# Designing a nanobody against a methylated-DNA methyltransferase domain

The target is a bacterial methylated-DNA-[protein]-cysteine S-methyltransferase DNA binding domain-containing protein.

Target sequence: MQGKVQQTEFYRKIVAVVCSIPPGRVASYGQVAALAGFPGYARHVSRVLRAVPDGDEVPWHRVLSAEGRVRIPHAAGAQVQRQLLLQEGVAVDGRRVDLKRFGWDPFAGK

Starting nanobody (numbered sequentially along the chain): DVQLQASGGGSVQAGGSLRLSCVASQNFLYYSVLGWYRQVPGSQRERVALIVGAGIKYAGSVEGRFTISRDNAKNSIYLQMNNLKPEDSAVYYCRAGSSDDYWGQGTQVTVSS

In silico complex, binder last:
């Protein structure tokens, strides 16, 4: 098994989960890691999302800390993340988002 | 755009089994939201089983009897339905999603008592 294949698989699984977060909802790094099959790998998710090329349509802006804080998750910076969230109707108070209100629960509903 | 083709429905006696299949027209390796839903005429479509990444959830009424799975090599998802009951009769729809949702055309399941 090739090391690049494993990196590609991890990257692909993280990106697939992140791309499934609907507009107007957010998820924590830990939630994304767990859903991708890598519980405990929140730091690795953060690293993946920071490196996503600007041309890719990966909604990295929808991923926050467990406390709902807008960090420096991407080269574009926290201010861009805040603006993208506001455009989707996600309230951002300073650098915080209320995860009870805007958190993604992919298993909610009927 | 992805197109989903659902199949495997049919008529079966209560207590029987059926396996539903849903084949995607394109590689769905990058879809992390996959599911089966069902609808009885006059009612809203209800979720039966959902995969999100590594997580799986079932409706309480089917838990222990139904199993959702995926086969990435065949671009397919399946629903194994065991110990079928008349109340399981419905049109079953598969779903694949990311930012947009794609739905199969449906396959009829009829369970006679």
């Amino acid at each position: 098994m090739q090391g690049k294949v494993q990196q590609t698989e991890f990257y692909r699984k993280i990106v697939a989960v992140v791309c499934s977060i609907p507009p107007g909802r957010v998820a924590s790094y830990g939630q994304v890691a767990a859903l991708a099959g890598f519980p405990g790998y929140a730091r690795h998710v953060s690293r993946v999302l920071r490196a996503v090329p600007d041309g890719d349509e990966v909604p990295w802006h929808r991923v926050l800390s467990a406390e709902g804080r807008v960090r420096i998750p991407h080269a574009a910076g926290a201010q861009v993340q805040r603006q993208l969230l506001l455009q989707e109707g996600v309230a951002v108070d300073g650098r915080r988002v209320d995860l009870k209100r805007f958190g993604w629960d992919p298993f909610a509903g009927k | 755009d992805v197109q989903l083709q659902a199949s495997g429905g049919g008529s079966v006696q209560a207590g029987g089994s059926l396996r539903l299949s849903c084949v995607a027209s394109q590689n769905f390796l990058y879809y992390s939201v996959l599911g089966w839903y069902r609808q009885v005429p006059g009612s809203q479509r209800e979720r039966v089983a959902l995969i999100v990444g590594a997580g799986i959830k079932y409706a309480g009424s089917v838990e222990g009897r139904f199993t959702i799975s995926r086969d990435n090599a065949k671009n397919s998802i399946y629903l194994q339905m065991n110990n079928l009951k008349p109340e399981d009769s419905a049109v079953y729809y598969c779903r694949a999603g990311s930012s947009d949702d794609y739905w199969g055309q449906g396959t009829q399941v009829t369970v006679s008592s």

All structures here are modeled, so read every effect on binding as a prediction rather than a measurement.

## Round 1: G55D

Q: What does G55D, an acidic side chain in the nanobody's CDR2, do?

A: It is predicted to be tolerated. Gly55 only grazes target Leu35 and Phe107, whereas Asp55 rests against both. The cost of placing a charge beside hydrophobic groups may cancel the added contact. The starting design remains the parent sequence, the best so far.

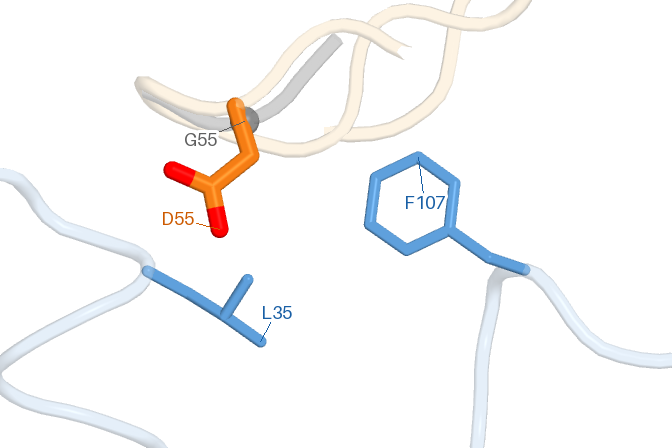
G55D beside target Leu35 and Phe107, with the old side chain gray, the new one orange and target residues blue. Dashes in these pictures mark polar contacts in a single prediction; the text counts only contacts that most of the models share.

## Round 2: L50F

Q: How does L50F, an aromatic ring in CDR2, fare?

A: This mutation is expected to reduce affinity and is dropped. Leu50 lies against target Phe107, and Phe50 reaches Pro106 too. However, nanobody Arg47 loses its packing with target Phe107 and its backbone hydrogen bond to Lys110, while nanobody Val52 leaves target Leu35. The ring probably crowds its neighbors.

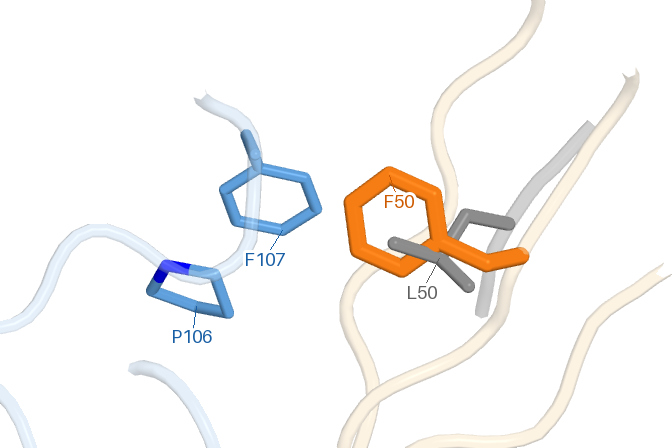
L50F with target Pro106 and Phe107.

## Round 3: K57W

Q: What follows from K57W, a bulky aromatic further along CDR2?

A: It is predicted to be severely damaging and is discarded. Lys57 touches target Phe107, plausibly through its flexible hydrocarbon stem. Tryptophan yields no reliable model of the complex, so poor fit is only a guess.

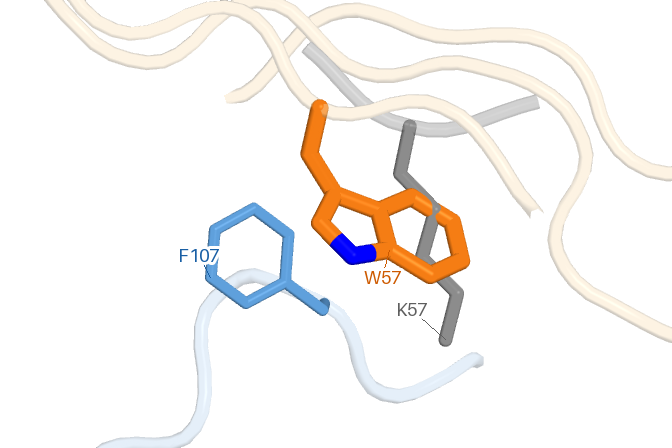
K57W with target Phe107.

## Round 4: K57V

Q: And K57V, a small, branched side chain at the same position?

A: Affinity is expected to fall sharply, and Lys57 stays. Again the binding pose is uncertain. Since both larger and smaller hydrophobic residues fare badly, lysine's flexible reach toward target Phe107, or its charge, may matter.

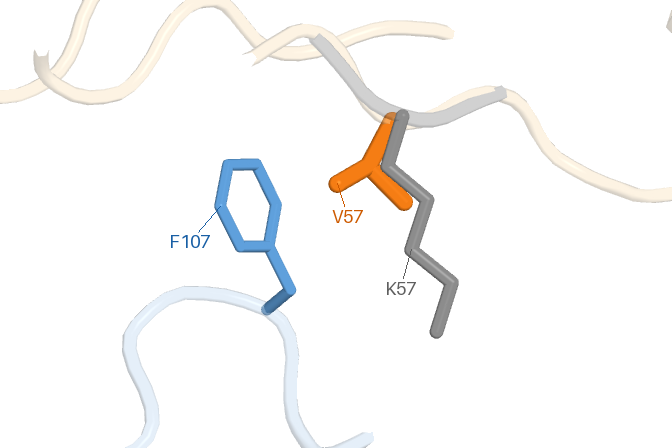
K57V, laid onto the parent's pose, with target Phe107.

## Round 5: I56P

Q: What happens when I56P puts proline into CDR2?

A: The mutation is predicted to be highly damaging and is not kept. Ile56 merely brushes target Phe107, yet the variant cannot be placed confidently. Proline restricts the backbone and removes an amide hydrogen, which may distort this stretch.

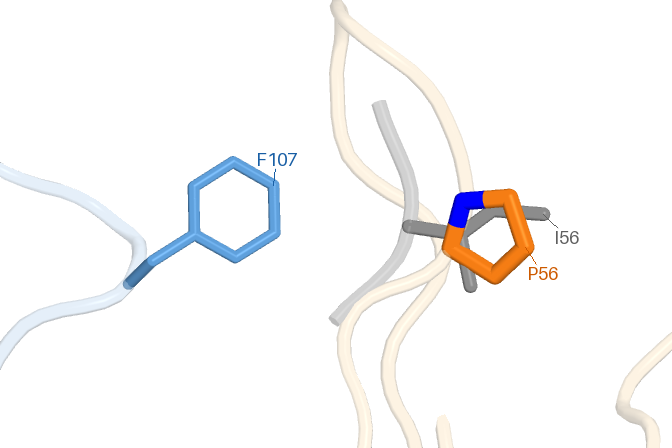
I56P, laid onto the parent's pose, with target Phe107.

## Round 6: S99T

Q: What does S99T, one extra methyl group in CDR3, do?

A: It is expected to enhance affinity and enters the parent sequence. Ser99's backbone hydrogen bond to target Cys19 gives way to Thr99 packing against target Pro23, whose nonpolar ring likely suits the methyl. In the nanobody, Tyr31 now meets target Cys19 and Ser32 makes a hydrogen bond with target Ser20, although Val52 loses target Leu35.

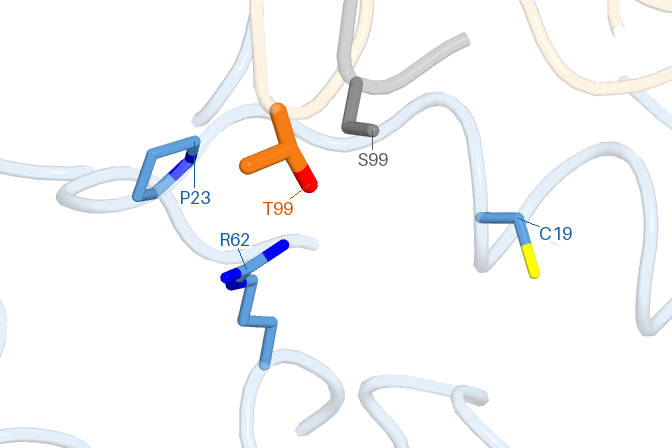
S99T with target Cys19, Pro23 and Arg62.

## Round 7: L29S

Q: How does L29S, a small polar residue in CDR1, compare?

A: A large drop in affinity is expected, so the parent sequence stands. Leu29 has no consistent target contact in the parent, and Ser29 only skims target Arg12. Nanobody Ser32 regains a hydrogen bond to target Ala16, but nanobody Tyr30 and Tyr31 both lose Ala16, and Tyr31 loses target Cys19. The loop seems to settle less favorably.

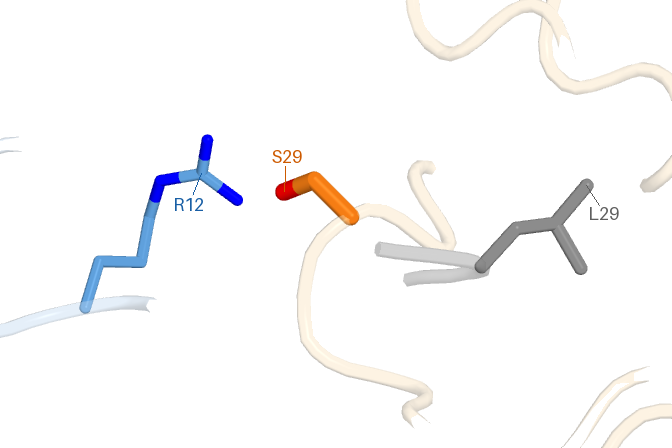
L29S with target Arg12, the old binder laid onto the new pose.

## Round 8: L29S, S32A and G55A

Q: What if L29S comes with S32A in CDR1 and G55A in CDR2?

A: The combination is predicted to be advantageous, and all three carry forward. Ser29 forms a hydrogen bond with target Arg12, involving the backbone. Ala32 trades serine's bond to target Ser20 for nonpolar contact with helical Ala16 and Val17, and Ala55 settles against target Phe107. Nanobody Tyr30 moves from target Ala16 to Val15, nanobody Val52 recovers target Leu35, and nanobody Tyr31 loses its packing. No single mutation can take the credit, but the effect of L29S evidently depends on its companions.

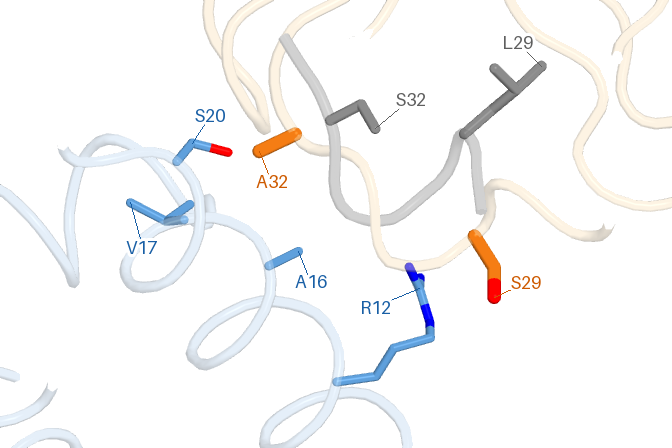
S32A and L29S with target Arg12, Ala16, Val17 and Ser20, the old binder laid onto the new pose.

## Round 9: D101P

Q: What comes of D101P, proline replacing an acid in CDR3?

A: Affinity is expected to improve, and Pro101 joins the parent sequence. Neither residue touches the target consistently, so contacts do not explain this. Proline might stiffen the loop in a useful shape.

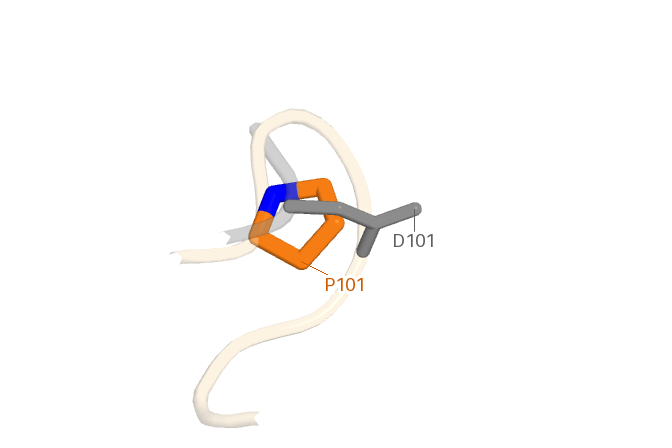
D101P, with no target residue close enough to draw.

## Round 10: Y31N, L50A and T99V

Q: How do Y31N, L50A and T99V, one in each CDR, fare together?

A: They are predicted to be severely damaging and are discarded. In the parent, Tyr31 grazes target Ala16, Leu50 meets target Phe107 and Thr99 meets target Pro23. The variant has no dependable pose. Shortening Leu50 could leave a gap, but the effects cannot be separated.

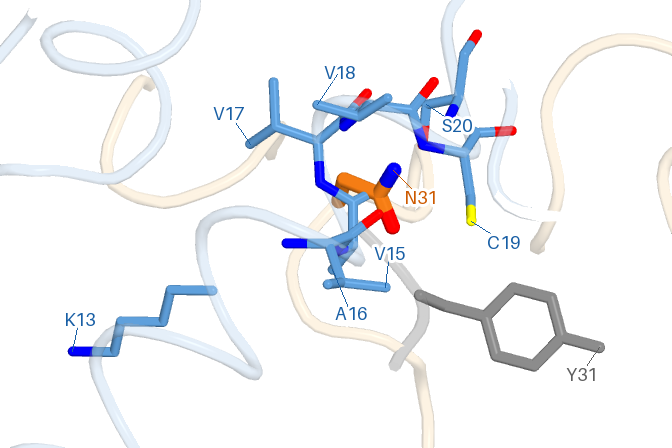
Y31N, laid onto the parent's pose, with target Lys13 and Val15 through Ser20.

## Round 11: S98D

Q: What does S98D, a negative charge in CDR3, do?

A: It is expected to reduce affinity, so Ser98 stays. Serine sits against target Ser20 and donates a hydrogen bond to its backbone. Aspartate only brushes target Ser20, Pro22 and Trp104. A carboxylate cannot donate that bond, which likely explains the loss.

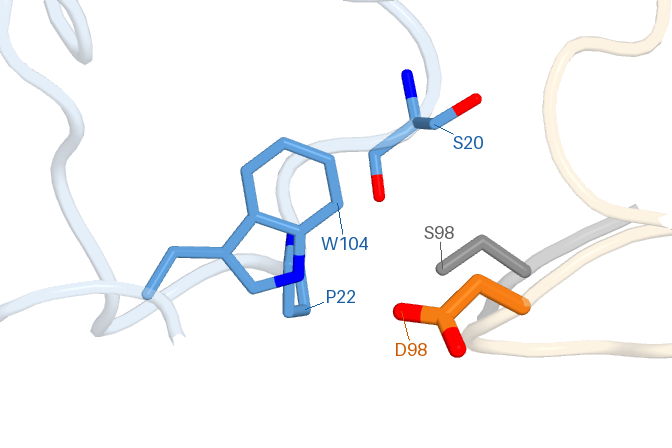
S98D with target Ser20, Pro22 and Trp104.

## Round 12: S29T

Q: How does S29T, an added methyl in CDR1, compare?

A: Predicted affinity is essentially unchanged, and Ser29 is retained. Both residues pack against target Arg12 and make the same backbone hydrogen bond, so the methyl appears to add little.

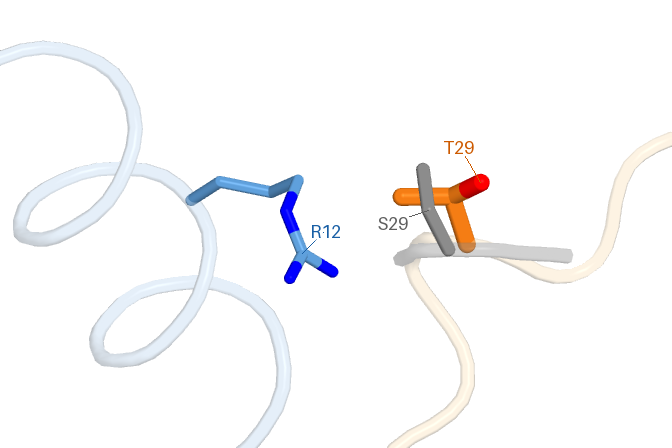
S29T with target Arg12.

## Round 13: Y30L, L50A and V52P

Q: What follows from Y30L in CDR1 with L50A and V52P in CDR2?

A: The set is expected to reduce affinity greatly and is dropped. In the parent, Tyr30 covers target Arg12 and Val15, Leu50 touches target Phe107, and Val52 nestles among target Leu35, Trp104, Pro106 and Phe107. No trustworthy pose emerges. Disturbing both patches may be too much, though no one mutation can be blamed.

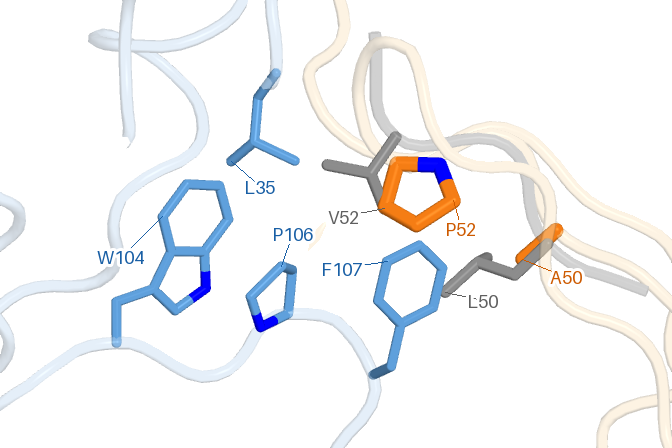
V52P and L50A, laid onto the parent's pose, with target Leu35, Trp104, Pro106 and Phe107.

## Round 14: G53F

Q: What happens when G53F gives a CDR2 glycine a ring?

A: This is predicted to be highly damaging, and Gly53 stays. Glycine lightly touches target Val17 and Leu35, while Phe53 presses against target Lys13, Ala16, Val17 and Ala36. Meanwhile nanobody Tyr30 loses target Arg12, and nanobody Val52 loses target Pro106. The ring may act as a wedge, disrupting established contacts.

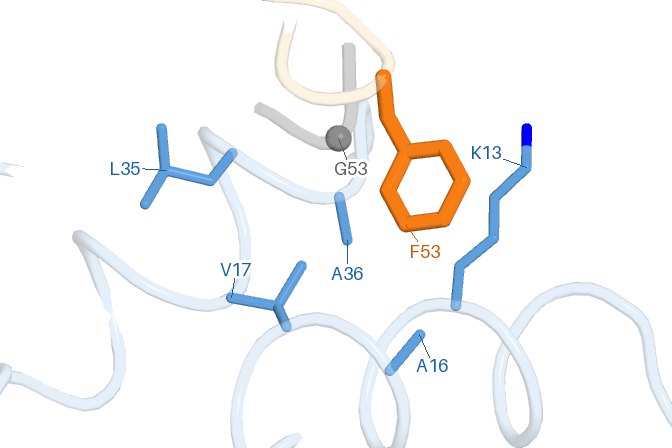
G53F with target Lys13, Ala16, Val17, Leu35 and Ala36.

## Round 15: T99I

Q: What about T99I, a larger, nonpolar residue in CDR3?

A: It is predicted to be tolerated, without clear gain, so Thr99 remains. Isoleucine keeps threonine's contact with target Pro23 and adds Pro22. The hydroxyl therefore seems dispensable, and the branching both residues share may be enough.

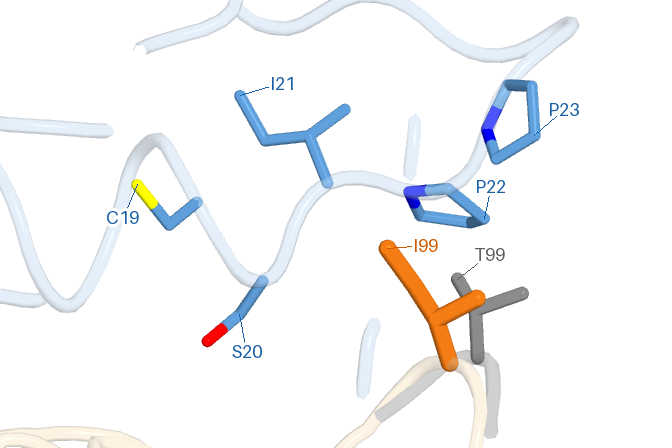
T99I with target Cys19, Ser20, Ile21, Pro22 and Pro23.

## Round 16: Y30S, V52T and G53Y

Q: How do Y30S in CDR1 and V52T and G53Y in CDR2 fare together?

A: A steep loss of affinity is expected, and none is kept. Ser30 gives up tyrosine's packing with target Arg12 and Val15, only grazing Ala16. Thr52 keeps target Leu35 and Phe107 but loses Trp104 and Pro106. Tyr53 meets the same target residues as Phe53 and bonds to Leu35's backbone. Nanobody Ser29, Arg47 and Ala54 lose backbone hydrogen bonds to target Arg12, Lys110 and Leu35, respectively. This resembles the suspected wedging in round 14, although the other mutations may contribute.

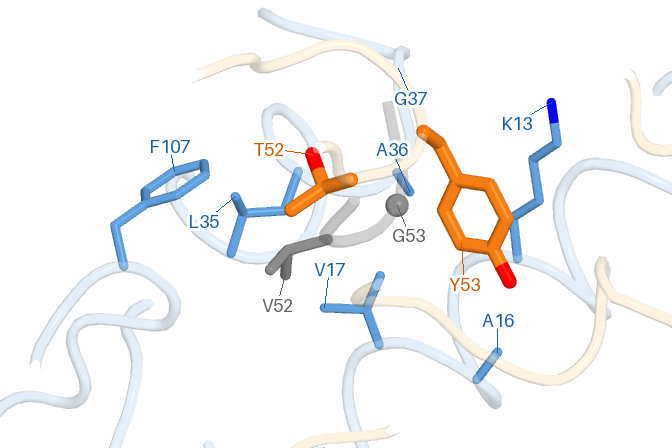
G53Y and V52T with target Lys13, Ala16, Val17, Leu35, Ala36, Gly37 and Phe107.

## Round 17: V33T

Q: What does V33T, a hydroxyl replacing a methyl in CDR1, do?

A: It is predicted to be tolerated, with about the same affinity, and Val33 stays. Valine just reaches target Ser20, whereas threonine forms a hydrogen bond with it. That bond may only repay the cost of shedding water.

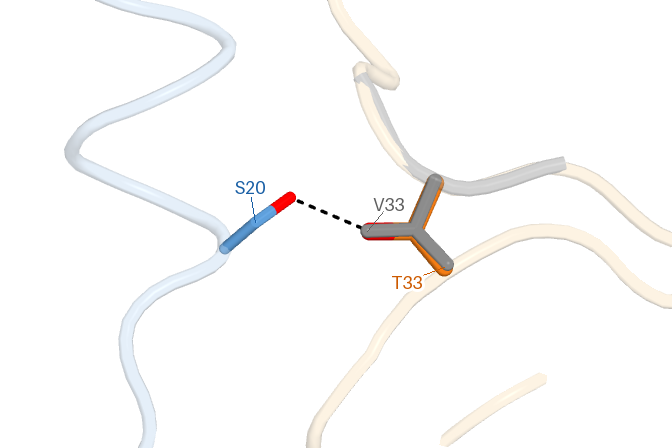
V33T with target Ser20.

## What this target wants

The best design carries L29S, S32A, G55A, S99T and D101P. It is expected to bind far better than the starting nanobody, and its interface is modeled with confidence.

Final sequence: DVQLQASGGGSVQAGGSLRLSCVASQNFSYYAVLGWYRQVPGSQRERVALIVGAAIKYAGSVEGRFTISRDNAKNSIYLQMNNLKPEDSAVYYCRAGSTDPYWGQGTQVTVSS

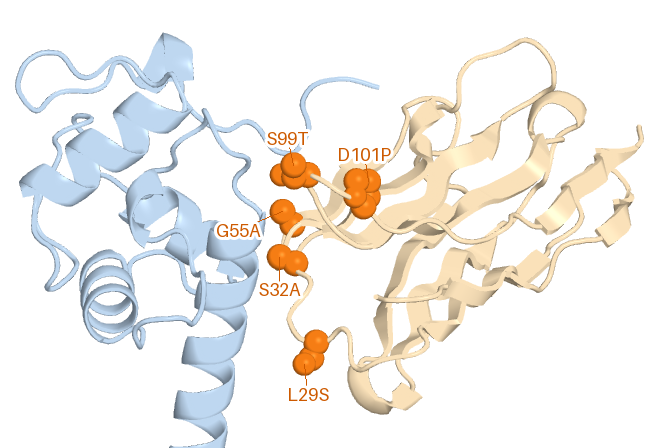
The final complex, with the target pale blue, the nanobody pale orange and side chains that differ from the start as orange spheres.

Around target Phe107, the predictions favor moderately sized nonpolar residues, nanobody Leu50, Val52 and Ala55, together with Lys57. Framework Arg47, never varied, packs there too and hydrogen-bonds to the target's C-terminal backbone, while nanobody Ala54 bonds to the backbone of target Leu35.

Along the target helix from Arg12 to Ser20, the favored nanobody has Tyr30, a small Ala32, and serine or threonine at 29, though Ser29 is favored only in combination. In CDR3, the predictions prefer a small hydrogen-bond donor at 98 for target Ser20, threonine or isoleucine at 99 for target Pro23, and proline at 101.

They disfavor aromatic rings at nanobody positions 50 and 53, tryptophan or valine at 57, proline at 56 and aspartate at 98. Extra contact appears worth little when it displaces existing packing or hydrogen bonds.